The surface that the binder covered was mostly one face of a helix, with a methionine and an isoleucine in the middle, histidines beside them, and positively charged arginine and lysine side chains toward the ends. It belonged to 2-amino-4-hydroxy-6-hydroxymethyldihydropteridine pyrophosphokinase, a folate biosynthesis enzyme, here from Prevotellaceae.

The target's sequence was: MADEKQIIIAIGSNYNPRHNLSHAEMILRKHFPNIIFSKPMHTTPIGIVSSDFINRIALCSTVKPLDMILKDIKQMEQTCGNTDRLRRQGIVVIDIDILKYGDKKMHIDDWQRPYIQQLLKEMNLI

The starting design, a minibinder of 63 residues, was: NSDEGLSEEERERRRERRQAILEVIFGTYEAIEARALRDGDKALLDRAVDTFEAILVYVPYYV

Folding the sequences together gives this model.
Amino acid sequence: MADEKQIIIAIGSNYNPRHNLSHAEMILRKHFPNIIFSKPMHTTPIGIVSSDFINRIALCSTVKPLDMILKDIKQMEQTCGNTDRLRRQGIVVIDIDILKYGDKKMHIDDWQRPYIQQLLKEMNLI
Amino acid sequence: NSDEGLSEEERERRRERRQAILEVIFGTYEAIEARALRDGDKALLDRAVDTFEAILVYVPYYV
Repeated sequence: MADEKQIIIAIGSNYNPRHNLSHAEMILRKHFPNIIFSKPMHTTPIGIVSSDFINRIALCSTVKPLDMILKDIKQMEQTCGNTDRLRRQGIVVIDIDILKYGDKKMHIDDWQRPYIQQLLKEMNLI
Repeated sequence: NSDEGLSEEERERRRERRQAILEVIFGTYEAIEARALRDGDKALLDRAVDTFEAILVYVPYYV
């Protein structure tokens, strides 16, 4: 029997981010009715030339297994208009990443980023 | 919804109209979302999410 798992999600956009984040958040609210979002945070990319990002993290829960959630996340990015072609041009319409699923941390390198640490602290997750 | 054959002035006018439409859509959604969250009104939030996501399917808003 699958227990409910707490998950931490990171979202980000560097292209019309107010609108594209809002669109992804609508889709996430539909999939995760109990989802709570952090305040947005502007970040400047380091070591690459691109527009500034707006990032948020979110806390929610699910009874779905991780492989299904990852599949759902990929579909959500596609629905928002994210494509490999745009990404190769430095345009991130939306990124949606699972940072934690239950006790499993994912995207370990991202956990070290200062903005991730700040958003986690603001939501009392660290 | 092709920009082929349009002058730069006409392309700019279309971009401005699209931006104005998006500002209304997102501004309206954000106001409803804020009210729903403040009041704990999940039914209002769910209706707003369903309605505005559906509207966004029909608005061309990429470059």

Every structure and every effect on binding described here was predicted by computation, and none was measured.

The binder laid two helices against this surface. Its Phe26 and Tyr29, on the first helix, and Val49, Phe52 and Leu56, on the second, gathered around target Met26. Glutamates formed salt bridges at the rim: binder Glu23 and Glu30 with target Arg18, Glu33 with target Arg29, and Glu53 with target Lys30. Each round made swaps in the working design, meaning the best binder so far, and was judged against it.

The first round made Leu45Ile and Leu56Ile, which according to the structural model greatly decreased binding. Both sat on the second helix, where Leu45 had rested against target Arg29 and Leu56 against target His23 and Met26. The variant could not be placed reliably on the target. Isoleucine is as greasy as leucine but branches closer to the backbone, so shape may have mattered at one or both sites.

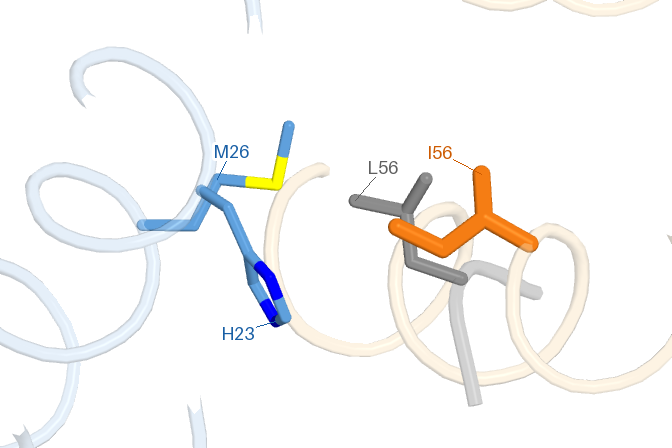
Leu56Ile is laid onto the earlier pose near target His23 and Met26, with the old side chain gray, the new one orange and the target's residues blue. Only one of the repeated predictions is pictured each time, with dashes for its possible hydrogen bonds; only those that persist from model to model count as bonds in the text.

Round two, Glu23Asp with Tyr62Asn, was expected to leave binding about as it was. On the first helix, the shorter Asp23 traded the salt bridge with target Arg18 for a hydrogen bond to target His19. In the binder's tail loop, Tyr62 had had no lasting partner, whereas Asn62 lay against target Tyr15 and hydrogen-bonded to target Asn20. Gains and losses may have cancelled, and neither swap was kept.

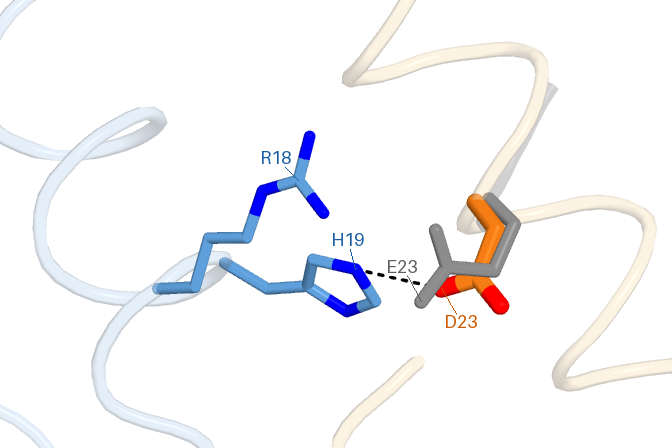
Glu23Asp is shown with target Arg18 and His19.

In round three, the binder with Glu23Met and Glu33Val was predicted to bind less avidly than the working design. These first-helix glutamates had paired with target Arg18 and Arg29, at opposite ends of the patch. No trustworthy pose emerged, plausibly because uncharged side chains could not replace those salt bridges.

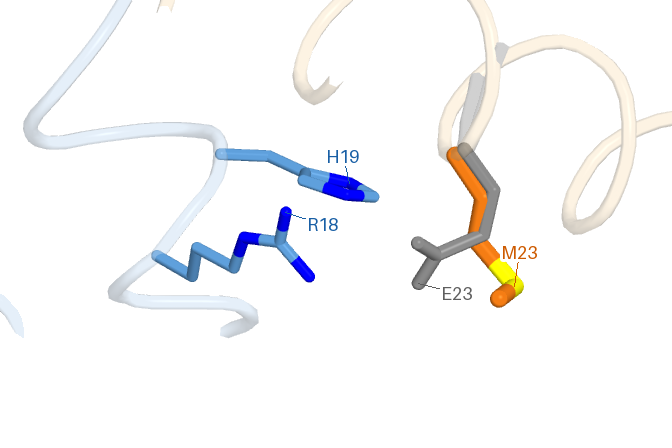
Glu23Met is laid onto the earlier pose beside target Arg18 and His19.

Round four brought Phe26Tyr and Tyr61Met, a variant one would have expected, from the modelling, to bind far more weakly. Phe26 had nestled among target His19, Ser22 and Met26, while Tyr61, in the tail, had made no consistent contact. An added hydroxyl may have been hard to accommodate in that snug spot, but with both changes together and no dependable pose, the blame could not be assigned.

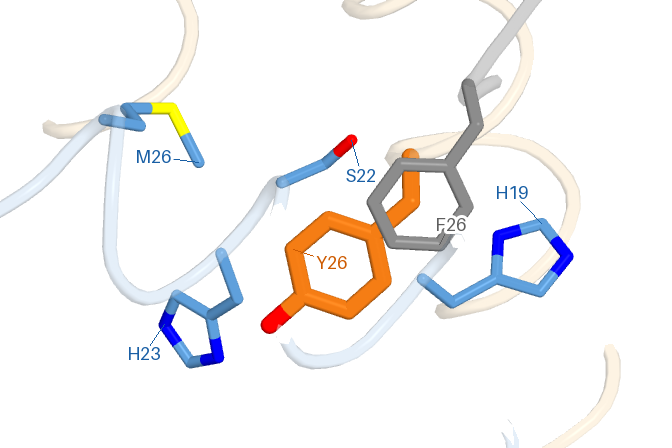
Phe26Tyr is shown among target His19, Ser22, His23 and Met26.

According to the model, round five's Glu30Asp and Glu33His sharply decreased binding. Glu30 had reached target Arg18 and Glu33 target Arg29, and the variant's position was now uncertain. Aspartate keeps the charge with less reach, and histidine gives up the negative charge altogether, so the first helix may have lost its hold on both arginines.

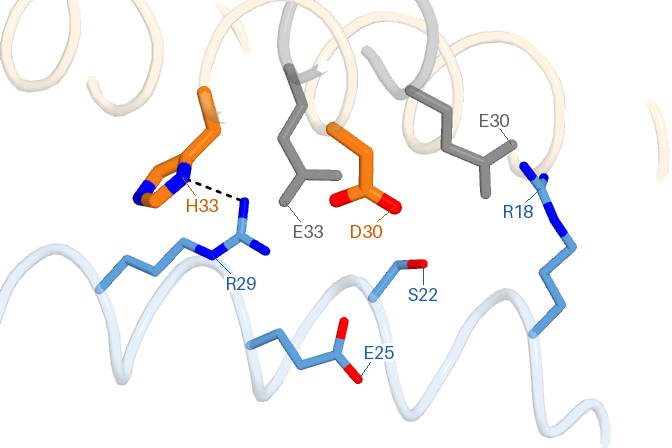
Glu30Asp and Glu33His are shown with target Arg18, Ser22, Glu25 and Arg29.

Round six paired Glu23Asp with Tyr61Ile and was expected to leave binding essentially unchanged. Asp23 again exchanged target Arg18 for a hydrogen bond to target His19, and Ile61, like the tyrosine, found no regular partner. Elsewhere, binder Glu33 came close to the like charge of target Glu25. The shorter acid seemed tolerable at position 23, but the start remained the working design.

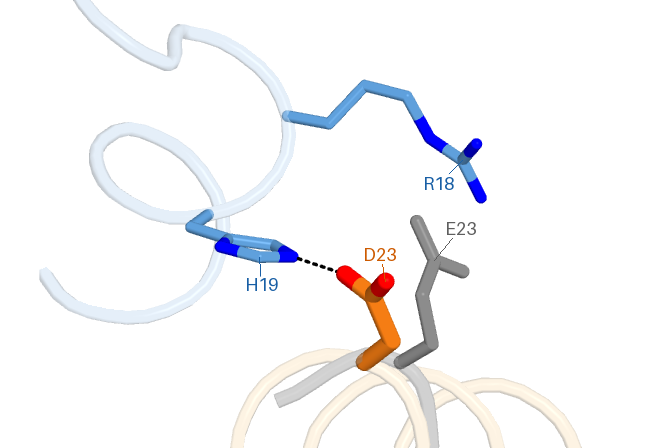
Glu23Asp is seen beside target Arg18 and His19.

With Leu45Arg and Phe52Asn, in round seven, the binder was predicted to bind much less avidly. Leu45 had leaned on target Arg29 and Phe52 on target Met26, and the model found no convincing arrangement without them. Presumably an arginine facing another arginine was unwelcome, or a small polar amide left the methionine poorly covered, or both.

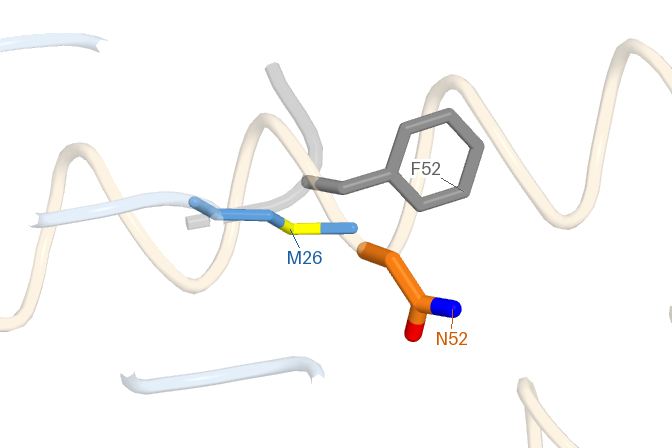
Phe52Asn is shown with target Met26.

Round eight's variant, Glu53Asp with Leu56Asp, would have been expected to bind more weakly. On the second helix, Glu53 had touched target Ile27 while pairing with target Lys30, and Leu56 had covered target His23 and Met26. The new contacts could not be read reliably, but shortening one side chain and putting a charge in place of the other probably cost nonpolar packing.

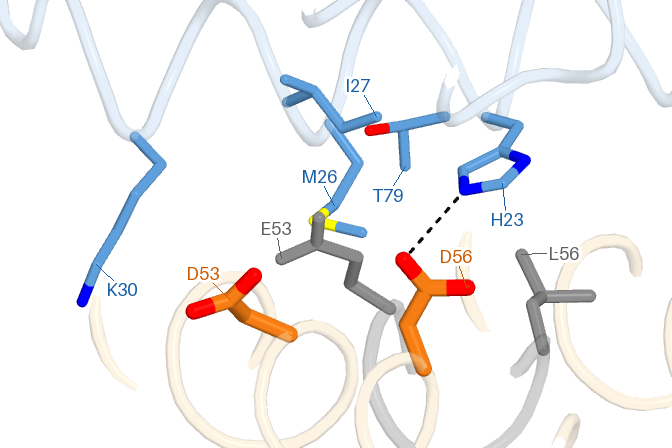
Glu53Asp and Leu56Asp are shown with target His23, Met26, Ile27 and Lys30.

Round nine made Tyr29Phe and Glu53Ala, which in the model decreased binding a great deal. Tyr29, which had lain against target Met26, lost only its hydroxyl, while Glu53 lost both its reach to target Ile27 and the charge that had attracted target Lys30. The binder no longer settled into a clear position, and either loss might have been responsible.

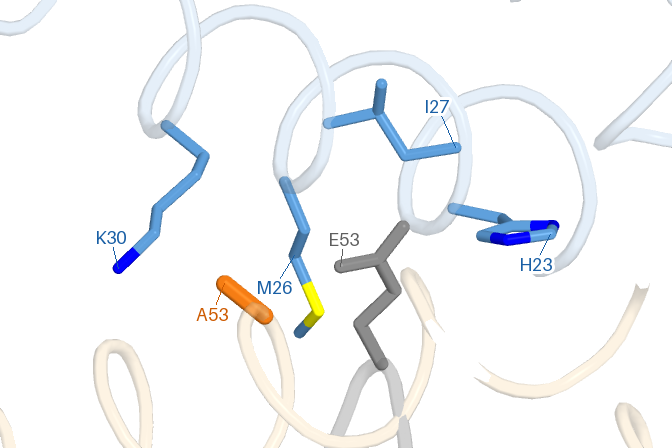
Glu53Ala is shown with target His23, Met26, Ile27 and Lys30.

Gly27Asp and Leu56Ser, in round ten, were expected to weaken binding severely. Gly27, on the first helix, had only grazed target Arg18, whereas Leu56 had pressed against target His23 and Met26. There was no reliable pose to inspect, though a small polar serine seemed a poor substitute for that packing. Isoleucine, aspartate and serine at position 56 had now all accompanied predicted losses, always alongside another swap.

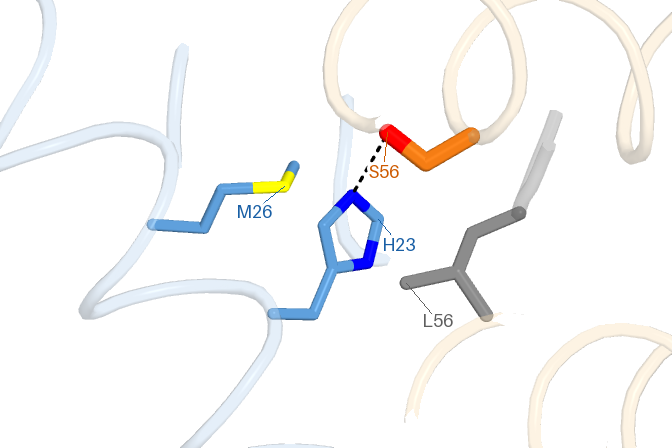
Leu56Ser is shown with target His23 and Met26.

In round eleven, the binder carrying Glu23Leu and Phe26Leu was computed to bind far less avidly. Leucine could not repeat Glu23's salt bridge with target Arg18, and it lacked the broad ring that Phe26 had set against target His19, Ser22 and Met26. The complex was left ill defined, suggesting that hydrophobic character alone was not enough here.

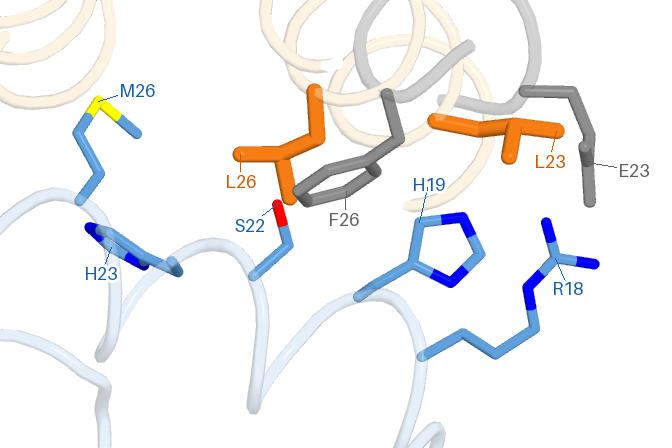
Glu23Leu and Phe26Leu are shown with target Arg18, His19, Ser22, His23 and Met26.

Round twelve combined Asp46Ala with Tyr62Asn, and one would have expected this variant to bind far more tightly. It became the working design. Position 46, on the second helix, had no persistent contact before or after, but the pose shifted. Where Tyr62 had been unengaged, Asn62 rested on target Gly81 and hydrogen-bonded to its backbone. Binder Glu8 gained a salt bridge with target Arg85, and binder Arg11 lay against that same arginine despite their like charges. Meanwhile Glu23 let go of target Arg18, Phe52 of target Met26, and Glu53 of target Ile27.

This mixed exchange did not readily explain so large a gain. Alanine favors a helix more than aspartate does and may have steadied the binder, and Tyr62Asn had brought no net gain in round two. Still, neither swap was tested alone.

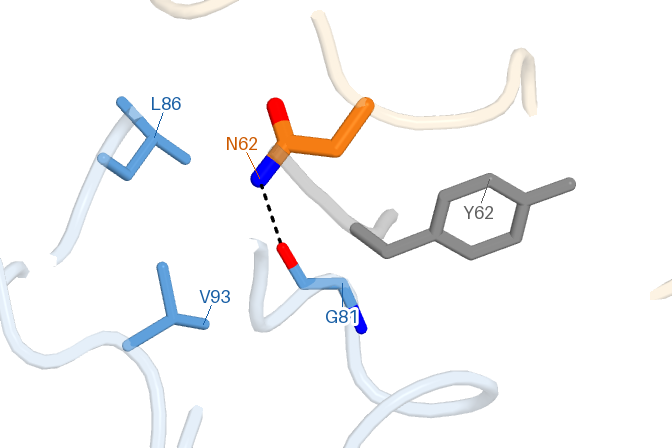
Tyr62Asn is shown near target Gly81, Leu86 and Val93, with the old binder laid onto the new pose.

Round thirteen added Glu53Leu and Tyr61Val, which according to the structural model increased binding. Glu53 had been touching target Lys30 and pairing with its charge, while Leu53 gave up the salt bridge and spread across target Met26, Ile27 and Lys30. Val61, unlike the tyrosine, settled onto target His19 and His23. Better nonpolar coverage, from either swap or both, was a likely reason for the gain.

The pose also moved again. The contacts with target Arg85 disappeared, Phe52 returned to target Met26, and Asn62 now lay against target Tyr15 and hydrogen-bonded to target Asn20. Both swaps joined the working design.

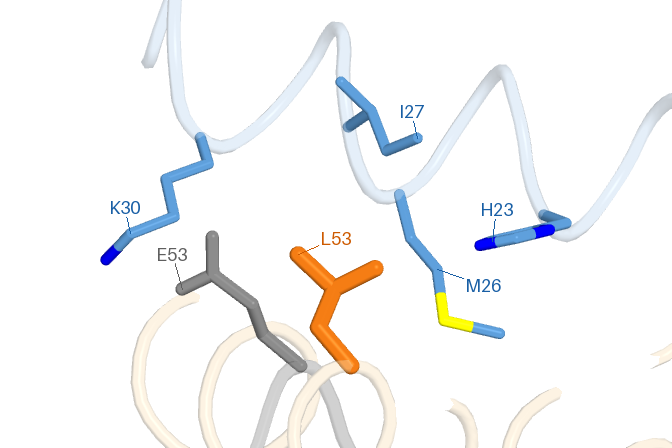
Glu53Leu is shown with target His23, Met26, Ile27 and Lys30.

Round fourteen, Glu23Ser with Tyr29Phe, was expected to weaken binding greatly. In the working design, Glu23 was again paired with target Arg18 and also hydrogen-bonded to target His19, while Tyr29 rested on target Met26. The variant had no credible placement, which could have reflected the missing charge, the missing hydroxyl or both.

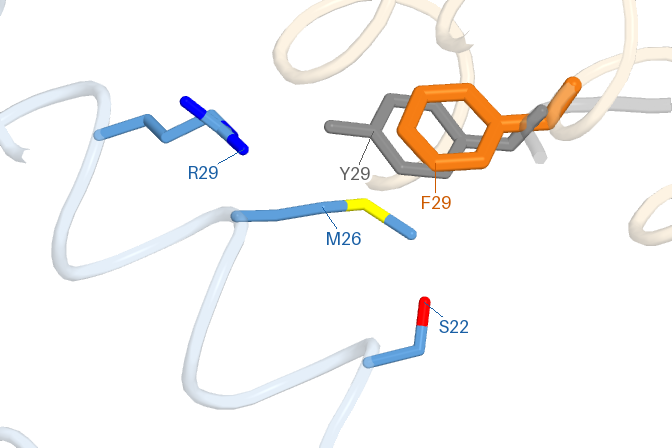
Tyr29Phe is laid onto the earlier pose near target Ser22, Met26 and Arg29.

With Pro60Ala and Asn62Tyr, in round fifteen, the binder was predicted to bind far less avidly than the working design. Pro60 had made no sustained contact, but its rigid ring may have helped aim the tail. Asn62 had engaged target Tyr15 and Asn20, and a bulky tyrosine might not have fitted the same way. The pose was too uncertain to separate these possibilities.

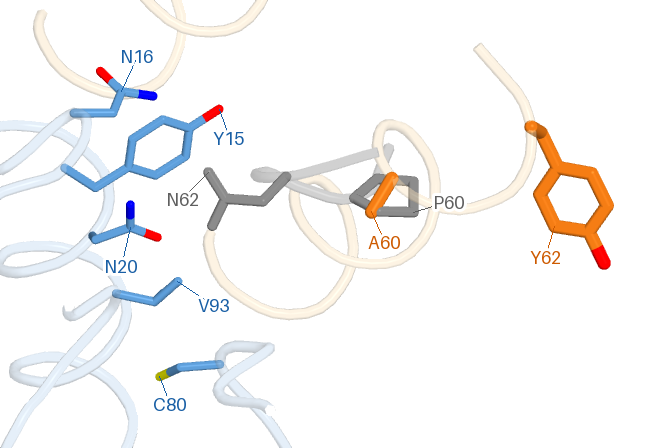
Pro60Ala and Asn62Tyr are laid onto the earlier pose near target Tyr15, Asn16, Asn20, Cys80 and Val93.

Round sixteen joined Glu23Asp to Tyr29Phe, giving a variant one would have expected to bind much more weakly. Glu23 had held target Arg18 and His19, and Tyr29 target Met26, but the variant could not be positioned with confidence. Because Glu23Asp had been tolerated earlier, suspicion fell on Tyr29Phe, although the tyrosine's contacts did not explain why its hydroxyl should matter.

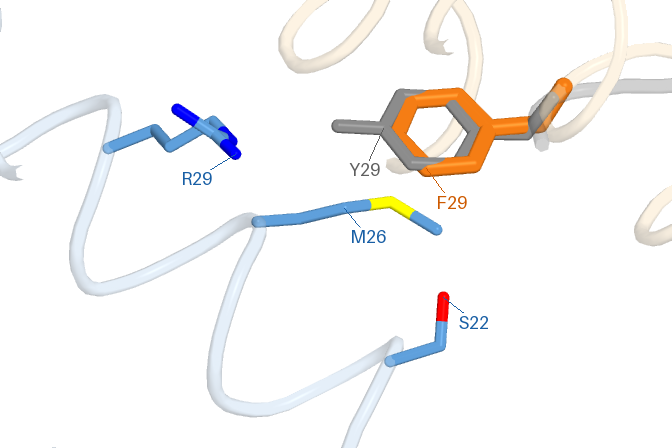
Tyr29Phe is overlaid on the earlier pose with target Ser22, Met26 and Arg29.

In round seventeen, Glu23Asp and Gly27Asp left binding roughly unaffected, according to the model. Asp23 preserved the salt bridge with target Arg18 and the hydrogen bond to target His19, and Asp27 paired with the arginine that glycine had merely brushed. Binder Glu30 gained a hydrogen bond to target Ser22, but Leu53 lost touch with target Lys30 and Asn62 with target Tyr15. Another acid may have added little at an arginine already well served, and the swaps were not kept.

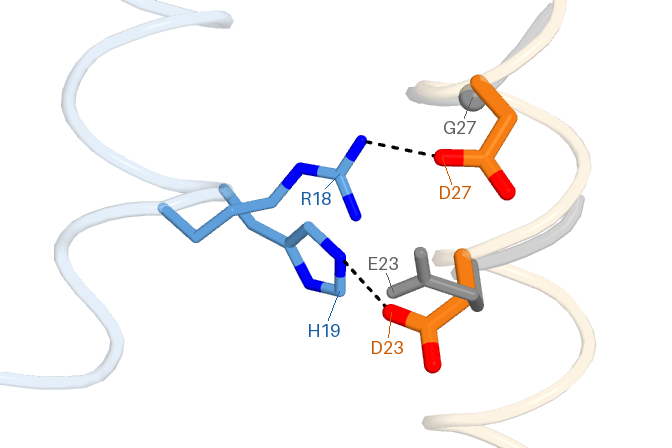
Glu23Asp and Gly27Asp are shown with target Arg18 and His19.

Round eighteen's Glu23His and Leu53Asn were expected to weaken binding drastically. Histidine removed the acid that had engaged target Arg18 and His19, and asparagine put a short polar group where leucine had covered target Met26, Ile27 and Lys30. No dependable complex emerged, and either change could have accounted for that.

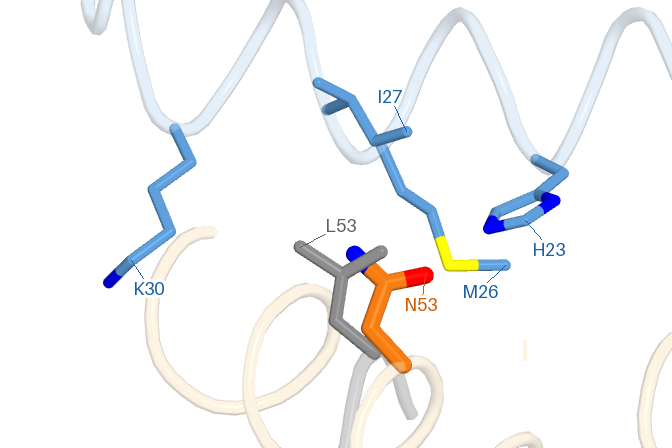
Leu53Asn is laid onto the earlier pose near target His23, Met26, Ile27 and Lys30.

The best design overall was therefore the one from round thirteen. It carried Asp46Ala, Glu53Leu, Tyr61Val and Tyr62Asn, had a confidently modelled interface, and was predicted to bind far better than the start.

Its sequence was: NSDEGLSEEERERRRERRQAILEVIFGTYEAIEARALRDGDKALLARAVDTFLAILVYVPVNV

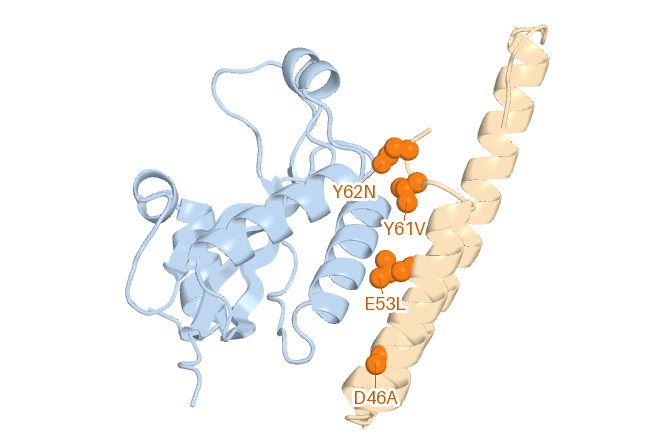
The whole final complex is shown with the target pale blue, the binder pale orange and the side chains that differ from the start as orange spheres.

What, then, did this target want from a binder? The predictions favored a closely fitted nonpolar cover over target Met26, made of binder Phe26, Tyr29, Val49, Phe52, Leu53 and Leu56, with Leu45 against target Arg29. Around it they favored acids facing the positive rim, at binder positions 23 and 30 for target Arg18, 33 for target Arg29 and 50 for target Lys30. Either glutamate or aspartate served at position 23. They also favored alanine at 46, and a tail in which Pro60 led to a compact Val61 against target His19 and His23 and to a hydrogen-bonding Asn62 at target Asn20.

Since the swaps came in pairs, the warnings about single positions remained inferences. The predictions went against variants that put small polar or charged side chains in place of the nonpolar cover, or that removed the first helix's acids. They also went against variants with seemingly mild changes, including isoleucine for the interface leucines, a hydroxyl added to Phe26 and a hydroxyl taken from Tyr29.